Student: The target is a bacterial acyl carrier protein, with this sequence: MQKDEILKRMQEMMEELFDIEKEKVTLDAKLYEDLDLDSIDAIDLVVQIQKETKIKVQPEDFKNVRTVADVVDAVYKLTSNESK

The starting nanobody is: QGQLVESGGGLVQPGGSLRLSCADAGDFSSAYYVAWYRQAPGKERELVARIRIDGRTIYADFVKGRFTISRDNAKSTLYLQMNSLKPEDTAMYYCARLDLYDELDYEDYWGQGTRVTVSA

The two are predicted to dock like this:
Amino acid sequence: MQKDEILKRMQEMMEELFDIEKEKVTLDAKLYEDLDLDSIDAIDLVVQIQKETKIKVQPEDFKNVRTVADVVDAVYKLTSNESK
Amino acid sequence: QGQLVESGGGLVQPGGSLRLSCADAGDFSSAYYVAWYRQAPGKERELVARIRIDGRTIYADFVKGRFTISRDNAKSTLYLQMNSLKPEDTAMYYCARLDLYDELDYEDYWGQGTRVTVSA
Repeated sequence: MQKDEILKRMQEMMEELFDIEKEKVTLDAKLYEDLDLDSIDAIDLVVQIQKETKIKVQPEDFKNVRTVADVVDAVYKLTSNESK
Repeated sequence: QGQLVESGGGLVQPGGSLRLSCADAGDFSSAYYVAWYRQAPGKERELVARIRIDGRTIYADFVKGRFTISRDNAKSTLYLQMNSLKPEDTAMYYCARLDLYDELDYEDYWGQGTRVTVSA
């Protein structure tokens, strides 16, 4: 899955799960500071990623994720590798 | 284990109201989220409303202002109050829960559904 496709799907998820305008979901947006997510929102997002990709996500895969770009890069890595 | 049983569906005229219930033999208070979905013939299943473990509620755009999701943890029951019903609300309505475990493992549970028909 290409990174621009991942970003588009992230914008849809943020709107669906958190009622966040797609225009605010830019690559440089900080999840907690700019998008006002809390830790439960972050878990909700990861659970949705697991459901849509059908790839098991380990906590370490998202440990240092802080921006939308970090999420896109993490998903790109997961979907480009063999499933774990 | 959680078994989900929906009730309260039926035939109603446009503008009418229904209250859907979903009973769970397990413990709703531990679910990561509980939700109502619906599926009309020939369409994909779609989210109607959900309550997350922290209490946050989300409604689909098509139902905002007409439906209210709520839960009673003491009774392990999820509700959907449906007001101002329209023919396009005709669908099977499903109760769902997601349990979250260690290391982000999860389990989905779904009921068999209850039919809602809105017609003159």

Every structure and binding effect discussed here is a model prediction, not an experimental finding.

With residues numbered sequentially along each chain, how does the first candidate, carrying the binder mutations F28I and L104Y, fare?

Tutor: It is predicted to bind more tightly and becomes the baseline, the design that gets mutated next. In CDR3, L104 touches target V46 and makes a backbone hydrogen bond to target Q50. Tyrosine keeps both and also reaches the target's I43, V57, Q58 and P59, a largely nonpolar patch. Position 28, in CDR1, has no lasting contact before or after, though this pair alone cannot assign the credit.

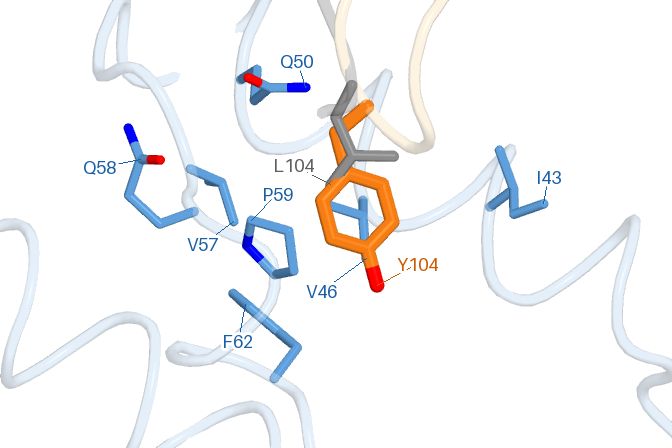
L104Y among target I43, V46, Q50 and V57 to P59, with the old side chain gray, the new one orange and target residues blue. The close-ups each come from a single predicted structure, whose polar contacts are dashed; the text counts only contacts that most of the models share.

Student: What about Y32N together with Y104G?

Tutor: Predicted binding is far weaker. In the baseline, Y32 of CDR1 rests against target I40, I43 and D44, while Y104 covers the patch around target V46. With both rings gone, the binder has no reliable placement. Lost packing is a plausible cause, but the two effects cannot be separated here.

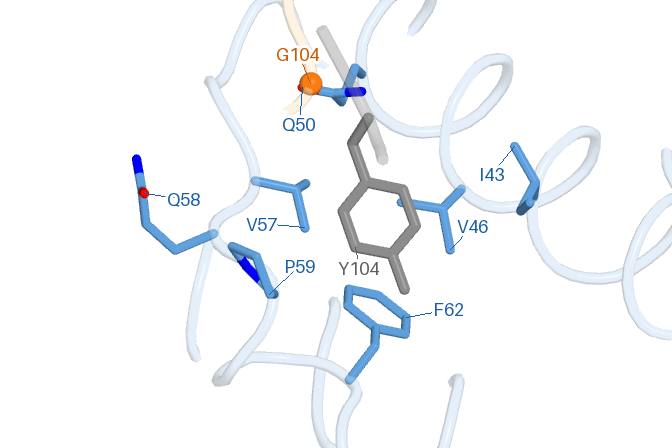
Y104G laid onto the baseline pose, near target I43, V46, V57 and P59.

Student: What does I58R do?

Tutor: It is computed to be unfavorable, so the baseline stands. I58, in CDR2, leans on target L17. Arginine retains that contact and hydrogen bonds to the backbone of target E15 and E16, but binder R56 loses its packing and hydrogen bond with target F18. That loss may outweigh the gain in this setting.

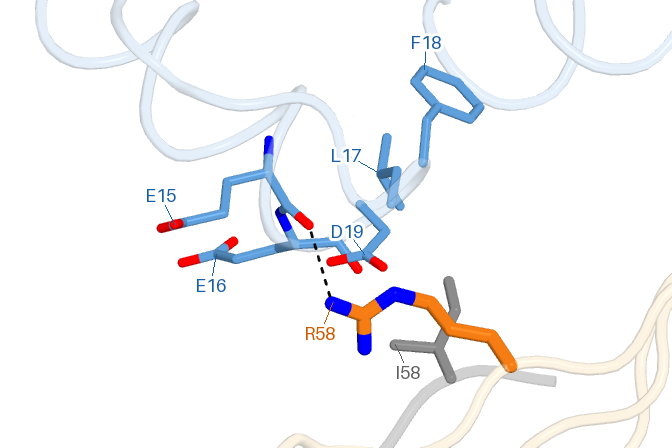
I58R beside the target stretch from E15 to D19.

Student: And R52N, also in CDR2?

Tutor: That is expected to hurt badly. R52 lies against target I40 and forms salt bridges with target D41 and D44. Asparagine is shorter and neutral, so it probably cannot serve this acidic cluster, and no trustworthy complex emerges.

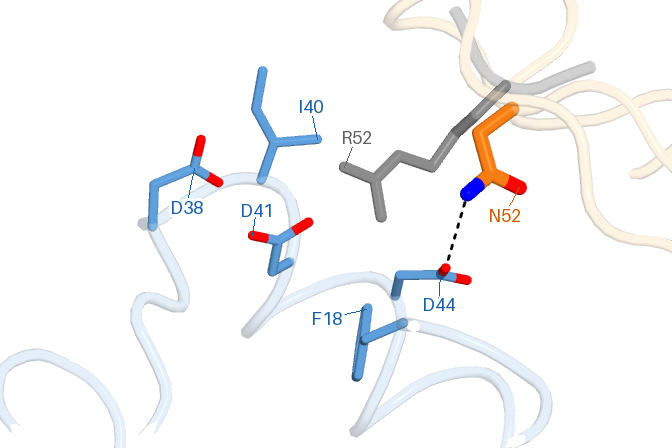
R52N with target D38, I40, D41 and D44.

Student: How does R50L compare with the baseline?

Tutor: The candidate is predicted to bind much more weakly. R50, another CDR2 arginine, makes a salt bridge with target D44. Leucine has no charge to offer that carboxylate, which may be why the binding geometry becomes uncertain.

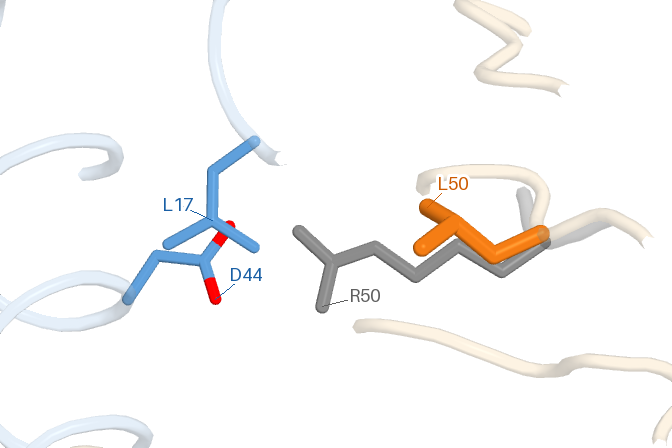
R50L overlaid on the baseline pose, with target L17 and D44.

Student: What happens with Y104L?

Tutor: Predicted binding is weaker, so tyrosine stays. Leucine holds on to target V46 and Q50 but gives up I43 and V57 through P59, and binder L100 also leaves target I43. Because I28 is still present, this reversal isolates position 104 and suggests that tyrosine's wider coverage helps the first candidate.

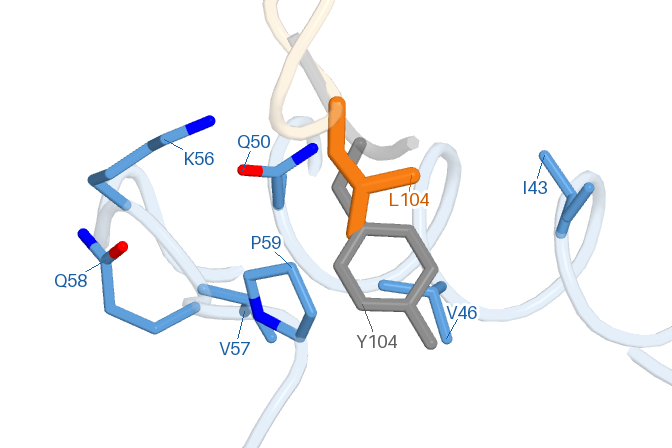
Y104L amid target I43, V46, Q50 and K56 to P59.

Student: What about Y32S?

Tutor: It is computed to be strongly unfavorable. Y32 lies across target I40, I43 and D44 and hydrogen bonds to the backbone there, whereas the serine candidate cannot be placed with confidence. Serine still has a hydroxyl, so the likely problem is the loss of the ring's bulk and reach.

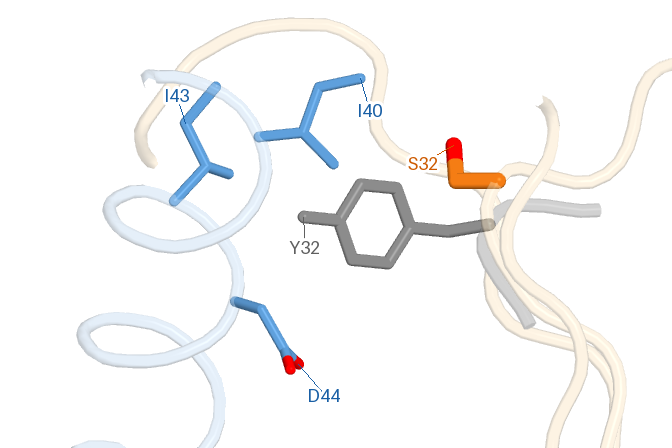
Y32S next to target I40, I43 and D44.

Student: How does D108S turn out?

Tutor: It is expected to hurt a great deal. D108, in CDR3, forms a salt bridge with target K51, and with serine there is no dependable bound arrangement. The inference is that this lysine needs a negatively charged partner.

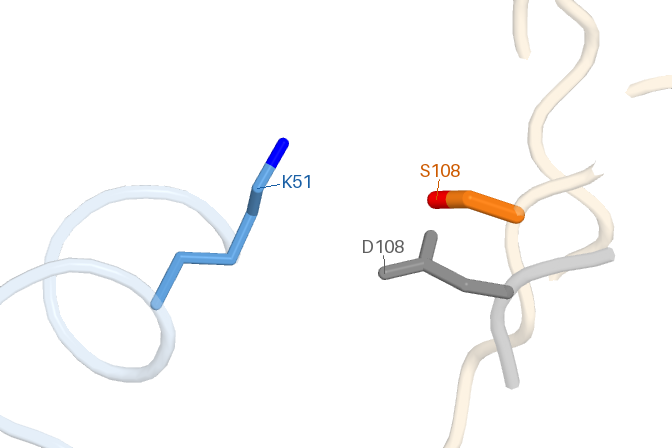
D108S and target K51.

Student: Suppose I58H and E103M come together?

Tutor: Predicted binding is much weaker. Histidine trades the contact with target L17 for packing and a backbone hydrogen bond at target E16. In CDR3, E103 touches target P59, while methionine turns to target I43 and V46. Meanwhile, binder R56 loses target F18 and binder L100 loses target I43. The new contacts may displace useful ones, but neither mutation can be blamed alone.

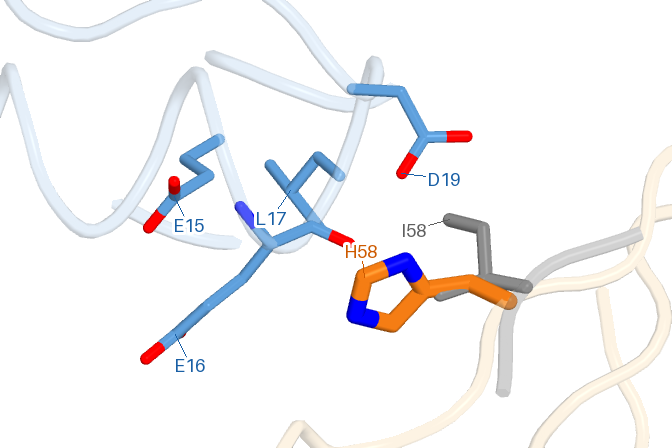
I58H near target E15, E16, L17 and D19.

Student: And Y32S combined with Y104G?

Tutor: This candidate is predicted to bind far more weakly. It removes the rings that cover target I40, I43 and V46, and no convincing pose remains. Y32S is already very costly alone, so the result says little about glycine at 104.

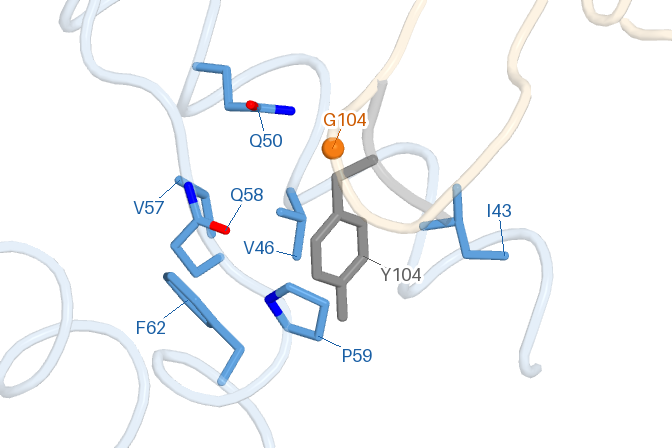
Y104G superimposed on the baseline pose, with target I43, V46, Q50 and P59.

Student: What does Y32F do?

Tutor: It is computed to be favorable, and F32 joins I28 and Y104 in the baseline. Phenylalanine gives up the hydrogen bonds to the backbone of target I40 and D44 but still sits against both residues. Taken with the serine result, this suggests that the ring is what matters. The hydroxyl may cost more to strip of water than its bonds repay.

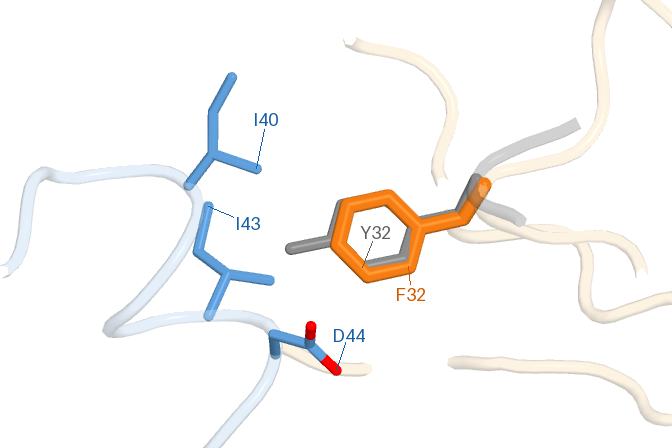
Y32F facing target I40, I43 and D44.

Student: How about L98V, in CDR3?

Tutor: Predicted binding is about the same, and the baseline keeps leucine. L98 rests on target V47, while the shorter valine only grazes V47 and K51. Close packing at this spot seems to contribute little.

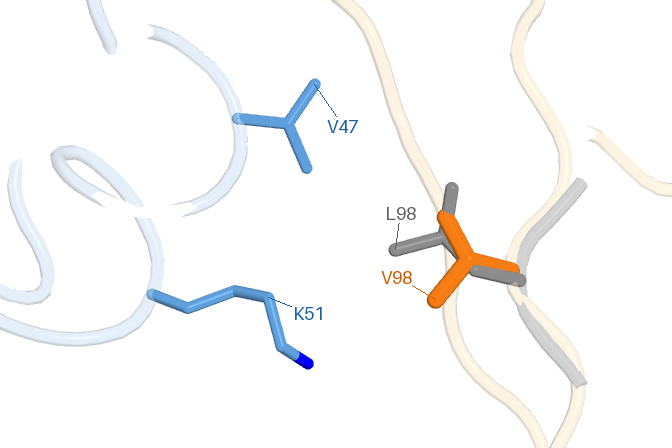
L98V alongside target V47 and K51.

Student: What comes of D105N?

Tutor: It is computed to be roughly neutral and is not carried forward. The salt bridge from this CDR3 aspartate to target K56 becomes a hydrogen bond. An uncharged polar partner appears to be enough for that lysine.

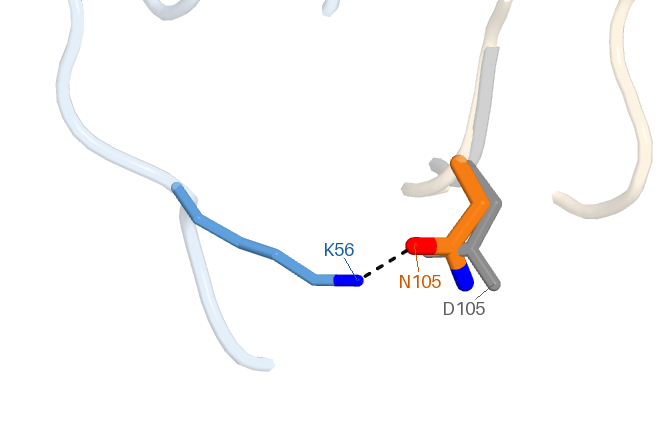
D105N with target K56.

Student: And Y104V?

Tutor: It is expected to make little difference, so Y104 remains. In this baseline, tyrosine contacts target I43, V46 and V57. Valine contacts V46, V57, Q58 and P59, and keeps the backbone hydrogen bond to target Q50. A ring is apparently optional here: what tyrosine and valine share, and leucine lacks, is contact with the target stretch beginning at V57.

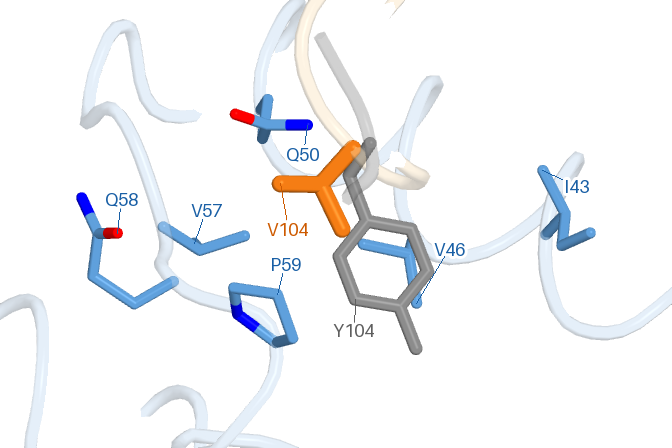
Y104V among target I43, V46, Q50 and V57 to P59.

Student: What is the effect of Y33E, in CDR1?

Tutor: The candidate is predicted to bind more weakly. Y33 only brushes target K51, and the glutamate ends up near target D44 instead of pairing with the lysine. Repulsion between the acids is the likely cost, even though binder R50 gains contacts with target L17.

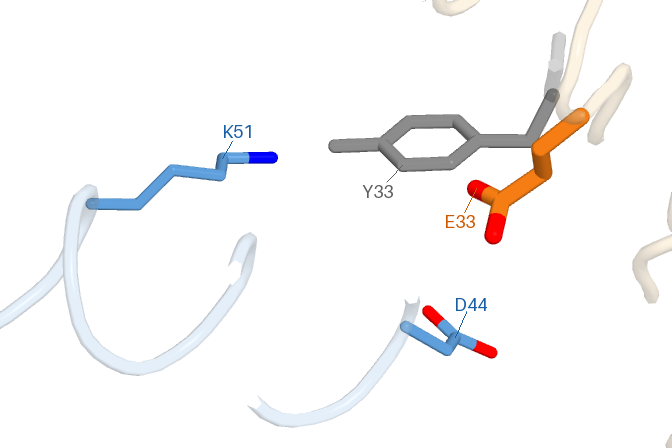
Y33E with target D44 and K51.

Student: How does I58R fare on the baseline that carries F32?

Tutor: Here predicted binding is stronger, and R58 enters the baseline. As before, arginine preserves isoleucine's contact with target L17 and adds hydrogen bonds to the backbone of target E15 and E16. This time it also forms a salt bridge with target D19, and no contacts are lost elsewhere. Those differences plausibly explain the reversal, although the contacts do not show how F32 brings it about.

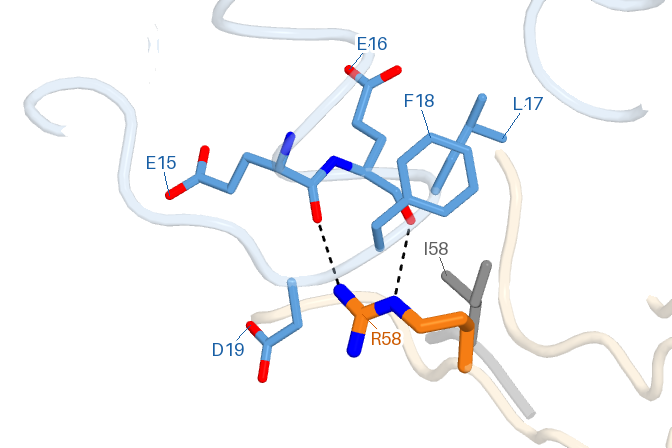
I58R with target E15, E16, L17, F18 and D19.

Student: What about E103A?

Tutor: It is expected to hurt severely. E103 only skims target I43 and P59, and alanine scarcely meets target Q50, so the direct contacts do not explain so large an effect. It may be indirect: among other shifts, binder R58 loses its hydrogen bond to target E15 and its packing against D19, and binder Y104 comes off target V46.

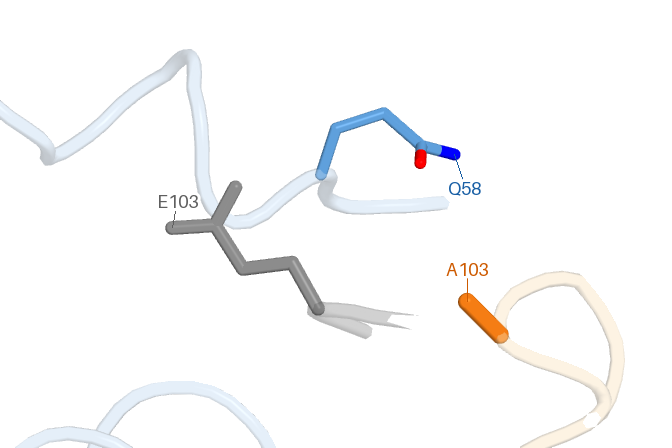
E103A near target Q58, with the earlier binder laid onto the new pose.

Student: What happens with R50Q?

Tutor: It is computed to be unfavorable. The salt bridge to target D44 disappears, and glutamine finds no stable contact. Binder Y33 picks up a hydrogen bond to D44, but binder R58 loses its salt bridge with target D19. Since both leucine and glutamine fall short, position 50 probably needs arginine's charge and reach.

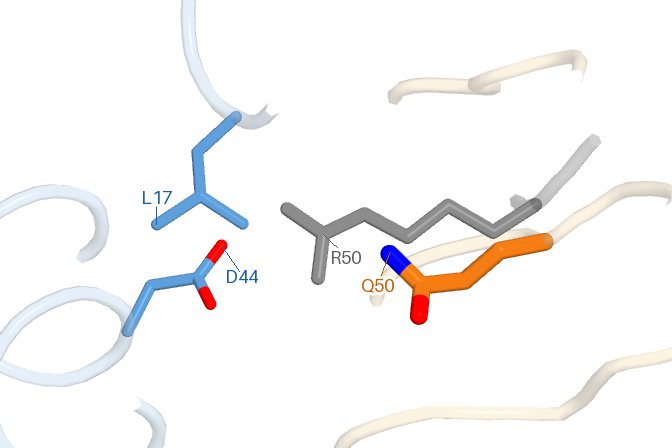
R50Q beside target L17 and D44.

Student: And D108E?

Tutor: Predicted binding is essentially unchanged, so D108 stays. Glutamate maintains the salt bridge with target K51. Set beside the serine result, this suggests that negative charge matters more here than side chain length.

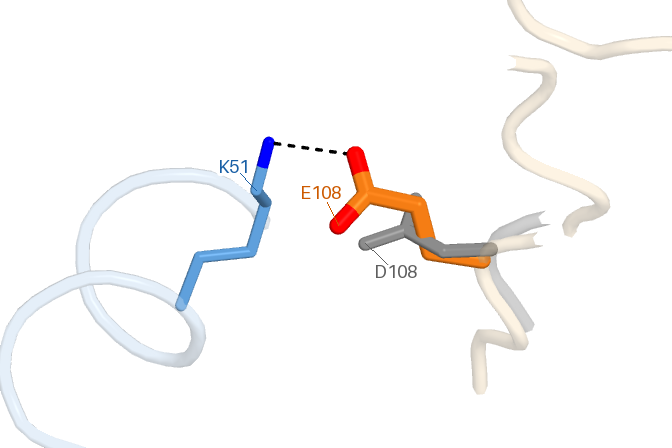
D108E next to target K51.

Student: Which design comes out best overall?

Tutor: The one carrying F28I, Y32F, I58R and L104Y. It is predicted to bind far more tightly than the starting nanobody, with a confidently modelled interface. Its sequence is: QGQLVESGGGLVQPGGSLRLSCADAGDISSAFYVAWYRQAPGKERELVARIRIDGRTRYADFVKGRFTISRDNAKSTLYLQMNSLKPEDTAMYYCARLDLYDEYDYEDYWGQGTRVTVSA

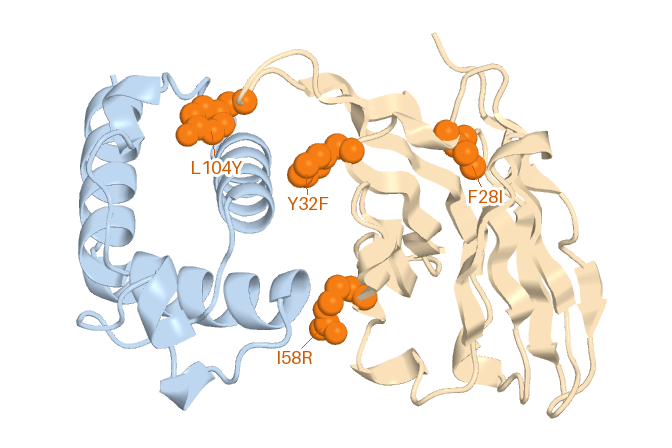
The whole final complex, with the target pale blue, the binder pale orange and the side chains that differ from the start as orange spheres.

Student: So what does this target want from a binder?

Tutor: The predictions favor positive charge from CDR2 against the target's acidic residues, above all binder R50 and R52 at target D44 and D41. Arginine at binder position 58 is favored only alongside F32, where it reaches target D19. Target K51 calls for the opposite charge, either aspartate or glutamate at binder position 108.

For packing, they favor an aromatic ring at binder position 32 over target I40, preferably phenylalanine, and a residue at 104 that spans target V46 and the V57 to P59 stretch, as tyrosine and valine do. The binder tolerates valine at 98 and asparagine at 105, and nothing shows that I28 contributes.

They argue against small polar residues at 32, neutral replacements at 50, 52 or 108, leucine at 104, and an acid at 33 beside target D44. They also favor keeping binder E103, however slight its own contacts look.